# Designing a minibinder against Hypoxic response protein 1

A cysteine sits at one edge of the binding site on Hypoxic response protein 1, from Eubacteriales, beside a mostly helical surface that mixes nonpolar and charged side chains. A helical minibinder of 66 residues was edited against this surface.

Target sequence (possibly one domain of the protein): MKIKDIMTRQVASLNAEDNVERAAELMREYNVGSIPICDGEKVIGIITDRDIVLRSVVDGENCKLQKARDIMTSNPVCGTTDMDVDEVARLMSERQIRRLPIVENGKLVGIVSLGDIAVEPTIKDEAGEALSDISEPSIPSF

Starting binder: PTKRERLRELIEAMKALPEISELSQIMLRAAERLAASGDEEAFEANFGVVFAIFAYLYPREARRNQ

Backbone model:
């Protein structure tokens, strides 16, 4: 089973010049902890809820004016459309990623969550192991 | 309710929780500083980001404050 067969193709994403406030609003609206950042169709970064707290909210100065490129994580880990679902699950476990952008020729074409993988009957054992490895919250609990 | 009142209600709801993460403690301190600010221009410049990420982290508490 290829990841392109189960990935979400309509991805909430932003451009590098979009305000950080818009990223936070999308996180709230879609209940997701990360938003891909694109230049045109190409993925150039990702903003996480942790990035916003630690790089925008903590400083507390003109958050409204901050741009996605200013606080995003560059060179994000991405999957490709030709990867098998078990390969993606392993990558997400090893890198502690809950939502993985899927690219084709550097272009954002989808996104997958571990929840999406866990509901597929043929891969439940691999997804179960991956979820066990990343059961720690993406928000630091220290 | 005003934006400031909505933020204060969310702050108090978060303080009533038995345990919160270190990231949430950082968020709480930032929200308290914003709510206490007398500079309305600075308040408006930061409220949108602060409230949106705070409400994302604590959606049940945020719904109470609408």
């Amino acid at each position: 089973m290829k990841i392109k067969d189960i990935m979400t193709r309509q991805v909430a994403s932003l451009n590098a010049e979009d305000n950080v406030e818009r990223a936070a609003e999308l996180m709230r609206e879609y209940n997701v902890g990360s938003i891909p950042i694109c230049d045109g169709e190409k993925v150039i970064g990702i903003i996480t809820d942790r990035d916003i707290v630690l790089r925008s909210v903590v400083d507390g100065e003109n958050c409204k004016l901050q741009k996605a490129r200013d606080i995003m994580t560059s060179n994000p880990v991405c999957g490709t459309t030709d990867m098998d679902v078990d390969e993606v699950a392993r990558l997400m476990s090893e890198r502690q990623i809950r939502r993985l952008p899927i690219v084709e020729n550097g272009k954002l074409v989808g996104i997958v969550s571990l929840g999406d993988i866990a509901v597929e009957p043929t891969i439940k054992d691999e997804a179960g192991e991956a979820l066990s490895d990343i059961s720690e919250p993406s928000i630091p609990s220290f | 309710p005003t934006k400031r009142e909505r933020l204060r209600e969310l702050i108090e709801a978060m303080k009533a929780l038995p345990e919160i993460s270190e990231l949430s403690q950082i968020m709480l301190r930032a929200a308290e500083r914003l709510a206490a600010s007398g500079d309305e221009e600075a308040f408006e410049a930061n409220f949108g980001v602060v409230f949106a990420i705070f409400a994302y982290l604590y959606p049940r508490e945020a719904r109470r404050n609408q």

All structures and outcomes were computed rather than measured, with each edit judged by how a model rated the predicted interface. Every design was built on, and compared with, the best one so far, called the working design.

## 1. Asn46 to Gly

Editing binder Asn46 to Gly was strongly disfavored by the calculation. The asparagine, in the third helix, had hydrogen-bonded to the backbone of target Gly60, Asn62 and Cys63 and rested against the cysteine. Glycine has no side chain to do this, which may be why no reliable pose emerged.

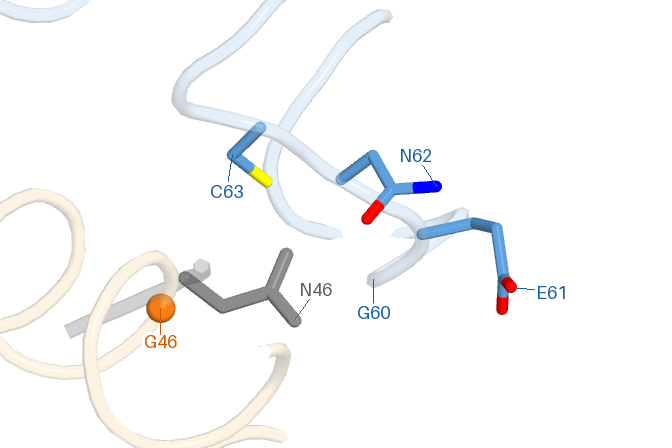
Asn46 to Gly, laid onto the earlier pose near target Gly60, Asn62 and Cys63, with the old side chain gray, the new residue orange and target residues blue. Here and below, any dashes link polar atoms that lie close in one sampled model; the text counts only contacts that most of the models share.

## 2. Ser21 to Asp

With binder Ser21 changed to Asp, predicted affinity was essentially unchanged. This loop serine had grazed target Ile139, Pro140 and Ser141. Aspartate lay against target Ser138 instead, and binder Tyr56 gained contact with target Gly33, without evident benefit. The serine stayed.

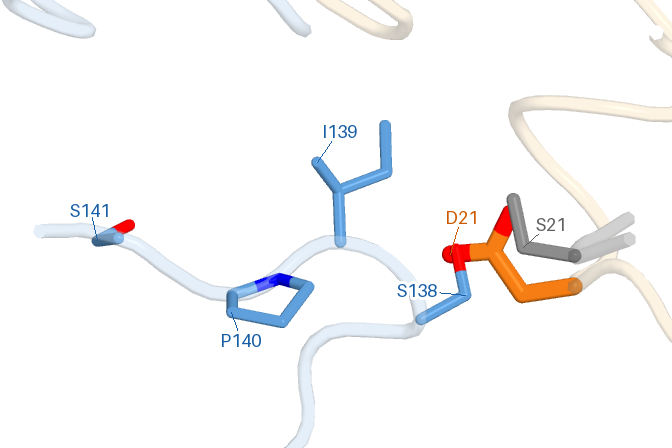
Ser21 to Asp beside target Ser138, Ile139, Pro140 and Ser141.

## 3. Phe51 to Arg

Binder Phe51 to Arg gave a much lower predicted affinity. The third-helix phenylalanine had only brushed target Arg28, so lost contact hardly explains why the model could no longer place the binder. Repulsion between the arginines or damage to the binder's own packing might be responsible.

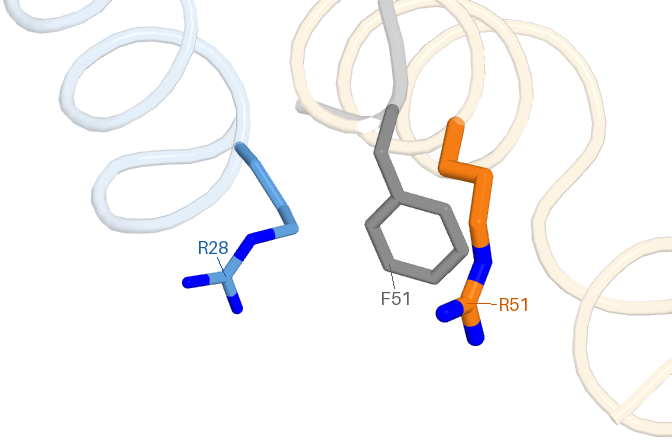
Phe51 to Arg near target Arg28.

## 4. Ala30 to Tyr

Replacing binder Ala30 with Tyr was heavily disfavored by the calculation. Alanine had sat against target Val57 from the second helix, and the variant had no dependable pose. A large ring may not fit where a methyl group had sufficed.

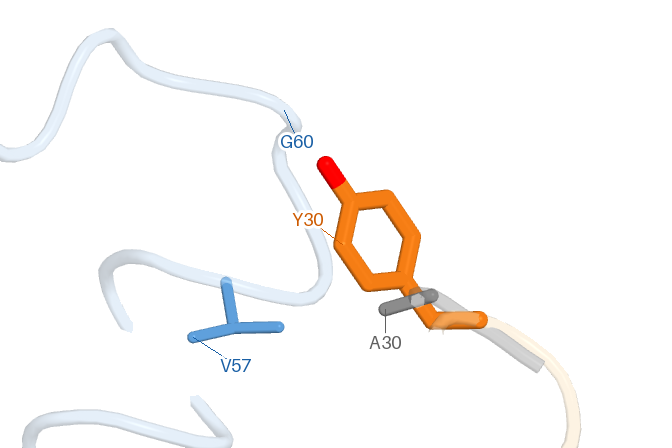
Ala30 to Tyr with target Val57 and Gly60.

## 5. Tyr56 to Ala

Predicted affinity was far lower when binder Tyr56 became Ala. From the third helix, tyrosine had nestled among target Met27, Arg28, Asn31, Val32 and Asp49, hydrogen-bonding to Asp49 and the Gly33 backbone. Alanine offers neither the broad ring nor the hydroxyl, and the binder's placement became uncertain.

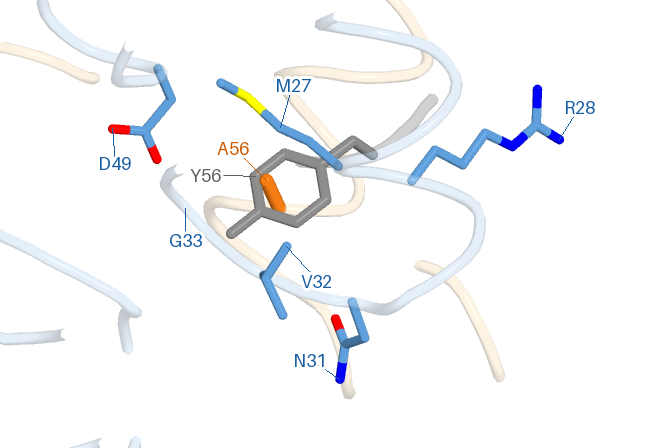
Tyr56 to Ala among target Met27, Arg28, Val32, Gly33 and Asp49.

## 6. Asn46 to Trp

The calculation strongly disfavored binder Asn46 to Trp. No convincing complex remained to replace the one in which asparagine bonded to the backbone around target Cys63. Since both glycine and tryptophan fared badly, the position probably needs a compact polar group that can meet that backbone.

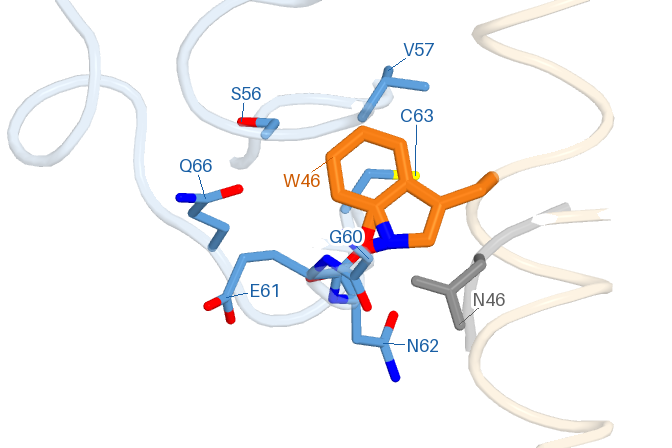
Asn46 to Trp near target Val57, Gly60, Asn62 and Cys63.

## 7. Val49 to Ile

Binder Val49 to Ile left predicted affinity much lower. Valine, in the third helix, had fitted against target Val20, Glu21 and Cys63. Isoleucine is just as nonpolar and only one carbon larger, yet it yielded no trustworthy pose, suggesting a very close fit.

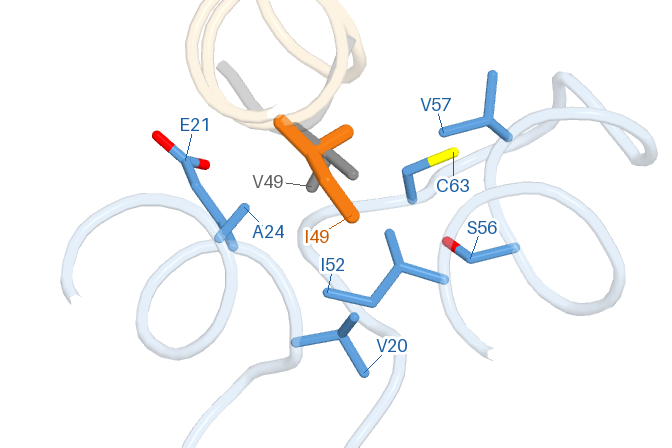
Val49 to Ile with target Val20, Glu21, Ile52 and Cys63.

## 8. Ala30 to Ile and Val49 to Asp

Together, binder Ala30 to Ile and Val49 to Asp were sharply disfavored by the calculation, and the pose became unreliable. Isoleucine could have crowded target Val57, while aspartate brought a negative charge to the spot beside target Val20 and Glu21. Their effects could not be separated.

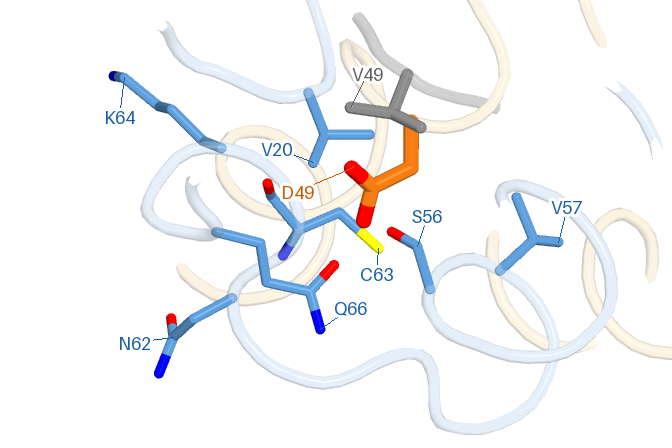
Val49 to Asp, laid onto the earlier pose near target Val20, Val57 and Cys63.

## 9. Ala52 to Asn and Ile53 to Met

Predicted affinity was higher with binder Ala52 to Asn and Ile53 to Met, both in the third helix. Asparagine kept alanine's contacts with target Ala24 and Glu25 and added a hydrogen bond to target Arg28. Methionine retained isoleucine's contacts with target Asp49 and Ile52 while also reaching target Ala24 and Met27.

Binder Tyr56 lost its bond to the target Gly33 backbone. The new polar contact, the fuller packing of a flexible side chain, or both may have outweighed that loss. Both edits entered the working design.

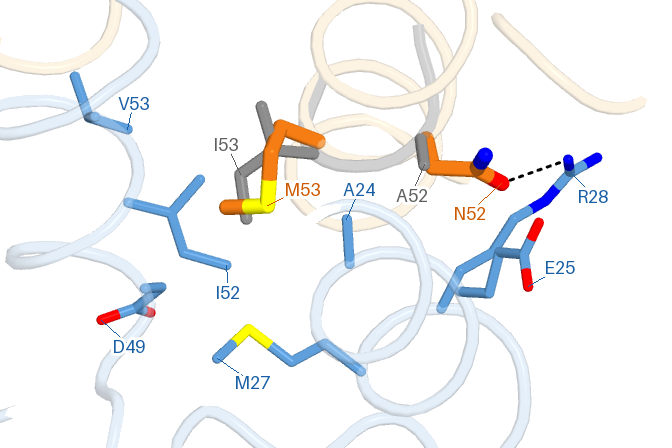
Ala52 to Asn and Ile53 to Met with target Ala24, Glu25, Met27, Arg28, Asp49 and Ile52.

## 10. Ala45 to Gly

The calculation was indifferent to binder Ala45 to Gly. This third-helix residue had bonded backbone to backbone with target Lys64, and glycine did so with both Lys64 and Cys63. The methyl group appeared dispensable, but alanine was retained.

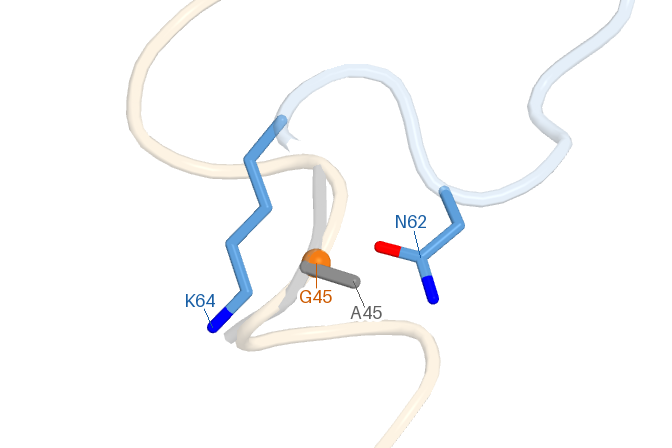
Ala45 to Gly beside target Asn62 and Lys64.

## 11. Pro1 to Met

Changing binder Pro1 to Met left predicted affinity about where it was. Neither residue at this end of the chain made lasting contact with the target, and the edit was not kept.

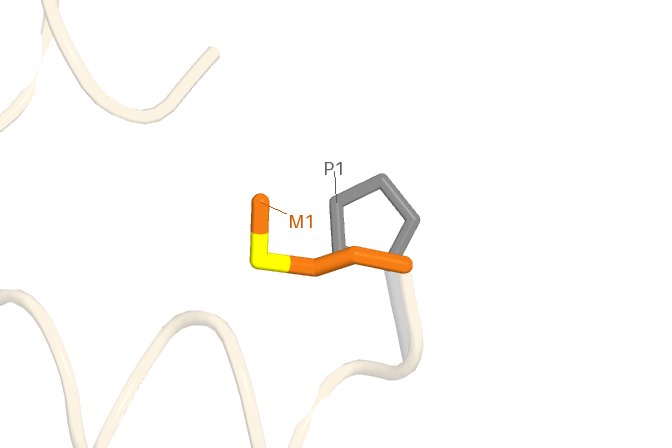
Pro1 to Met, with no target residue close enough to draw.

## 12. Arg33 to Leu and Val49 to Phe

Binder Arg33 to Leu, combined with Val49 to Phe, gave far lower predicted affinity and no settled pose. The second-helix arginine had bonded to the target Val58 backbone at the start but had no persistent contact in the working design. Crowding by phenylalanine near target Val20 and Cys63 seemed the likelier cause, though neither edit was tested alone.

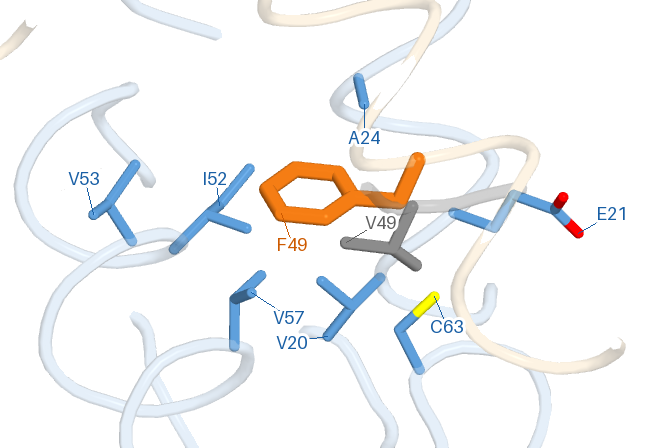
Val49 to Phe among target Val20, Glu21, Ile52, Val57 and Cys63.

## 13. Leu23 to Lys and Asn52 to Arg

The pairing of binder Leu23 to Lys and Asn52 to Arg was strongly disfavored by the calculation, leaving placement uncertain. Leucine, in the second helix, had covered target Arg50, Val53 and Leu54, and asparagine had bonded to target Arg28. Each edit put positive charge near a target arginine, so either could have been responsible.

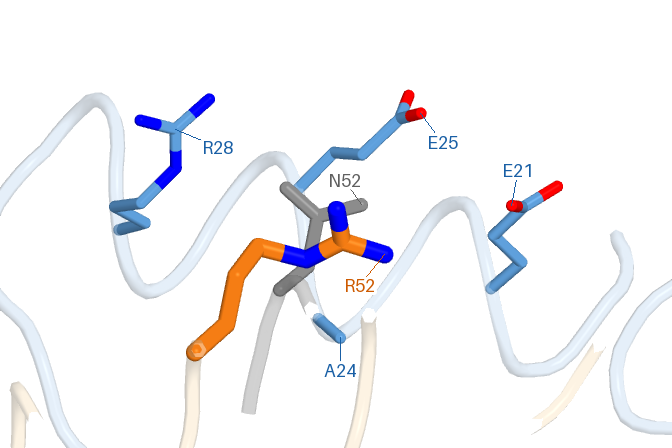
Asn52 to Arg near target Glu21, Ala24, Glu25 and Arg28.

## 14. Ala45 to Phe

Binder Ala45 to Phe lowered predicted affinity. Phenylalanine preserved the backbone bond to target Lys64 and added packing against Lys64 and Leu65. The contacts did not explain the decline, but extra contact evidently need not improve a design.

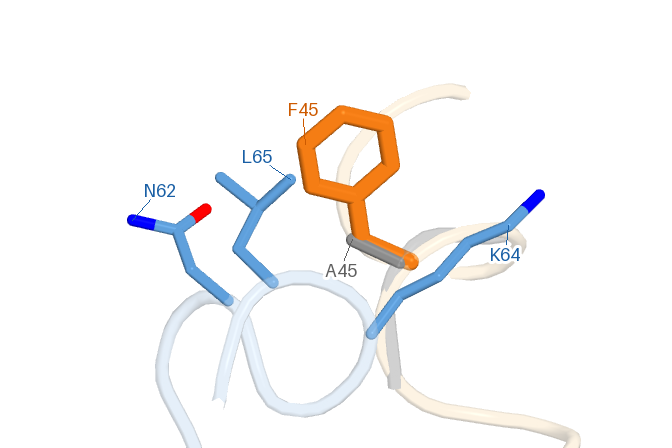
Ala45 to Phe with target Asn62, Lys64 and Leu65.

## 15. Ala45 to Trp and Tyr56 to Ala

Predicted affinity was much lower with binder Ala45 to Trp and Tyr56 to Ala. Tryptophan kept the backbone bond to target Lys64 and leaned on Lys64 and Leu65. Alanine still touched target Met27 and Arg28 but lost tyrosine's contact with Val32 and its packing and hydrogen bond with Asp49. Removing this tyrosine had been costly on its own in design 5, so it probably contributed here.

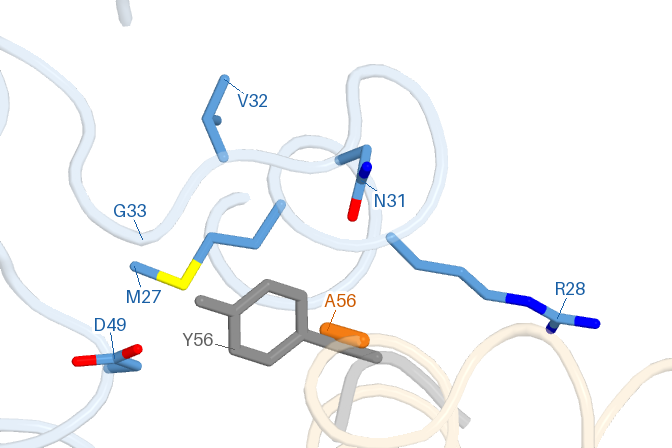
Tyr56 to Ala with target Met27, Arg28, Val32 and Asp49.

## 16. Glu44 to Pro

Binder Glu44 to Pro was favored by the calculation. The third-helix glutamate had only skimmed target Lys64, and proline made no lasting target contact. Elsewhere, binder Ile26 met target Leu54 and binder Ala42 met target Asn62. Binder Ala45 traded its backbone bond to target Lys64 for packing, while binder Met27 left target Val57.

Proline restricts the backbone and may have adjusted how the helix sat, although the contacts gave no clear cause. It joined the working design.

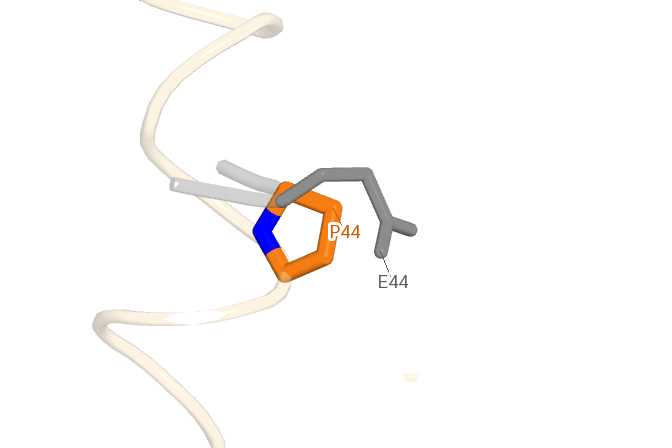
Glu44 to Pro, with no target residue near enough to show.

## 17. Tyr58 to Trp

Editing binder Tyr58 to Trp raised predicted affinity. Neither third-helix ring touched the target consistently, but the pose shifted. Binder Met27 and Val50 settled against target Val57, and binder Ala45 recovered its backbone bond to target Lys64. Binder Leu23 and Ile26 left target Leu54, and binder Ala30 left target Val57.

The benefit seemed indirect, perhaps through packing within the binder. Tryptophan was carried forward.

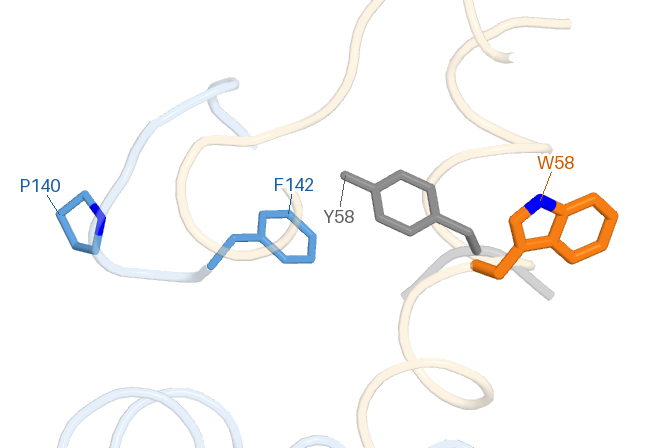
Tyr58 to Trp with target Pro140 and Phe142.

## 18. Val49 to Glu

Binder Val49 to Glu was heavily disfavored by the calculation. Glutamate still touched target Val20 and Glu21, reached target Ile52 and Val57, and hydrogen-bonded to target Ser56, but lost target Cys63. Binder Leu23 regained target Leu54, while binder Ala45 and Asn46 lost their backbone bonds to target Lys64 and Cys63.

A longer, charged side chain probably disturbed this largely nonpolar spot. Every replacement tried here differed from valine in shape or charge, consistent with a narrow fit.

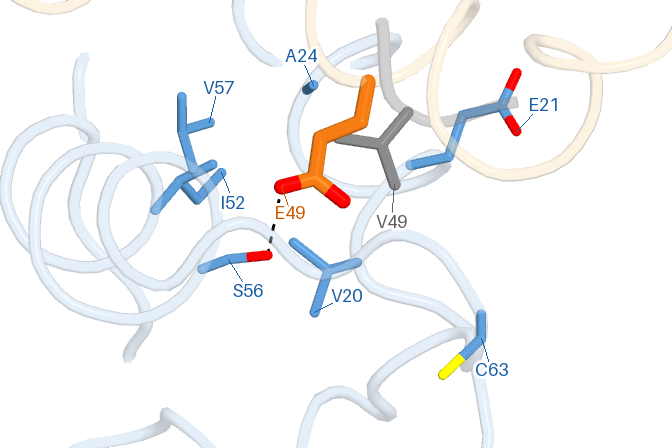
Val49 to Glu among target Val20, Glu21, Ile52, Ser56, Val57 and Cys63.

## The final design and what the target wants

Design 17 was the best overall, carrying Glu44 to Pro, Ala52 to Asn, Ile53 to Met and Tyr58 to Trp. Its interface was modelled with confidence, and its predicted affinity was far higher than the starting binder's.

Final binder: PTKRERLRELIEAMKALPEISELSQIMLRAAERLAASGDEEAFPANFGVVFNMFAYLWPREARRNQ

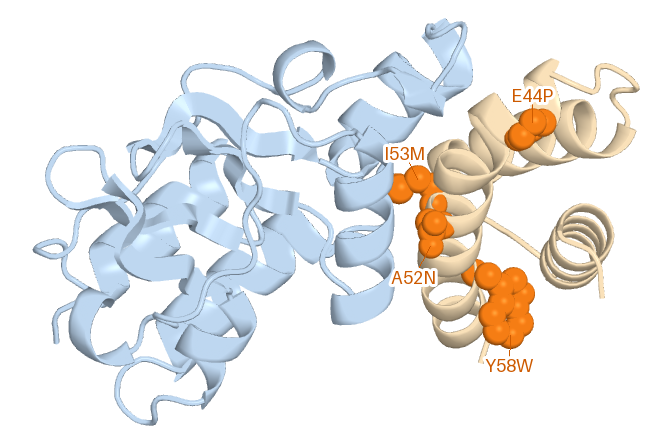
The final complex, with the target pale blue, the binder pale orange and side chains that differ from the start shown as orange spheres.

The predictions favored an interface carried by the binder's third helix: a compact, polar Asn46 for the backbone of target Cys63, a small, nonpolar Val49 against target Val20 and Cys63, and the ring and hydroxyl of Tyr56 for target Met27, Val32 and Asp49. Binder Asn52 and Met53 were favored as a pair, bonding to target Arg28 and packing between target Met27 and Ile52. Nonpolar binder residues Leu23, Ile26, Met27 and Val50 covered target Val53 and Val57. Binder Pro44 and Trp58 were favored without steady target contact.

The calculations argued against bulk at binder positions 30 and 45, extra size or charge at 49, and replacing Asn46 or Tyr56. They also disfavored arginine at 51 and, with less certainty about the individual edits, positive charge at 23 and 52 near the target's arginines.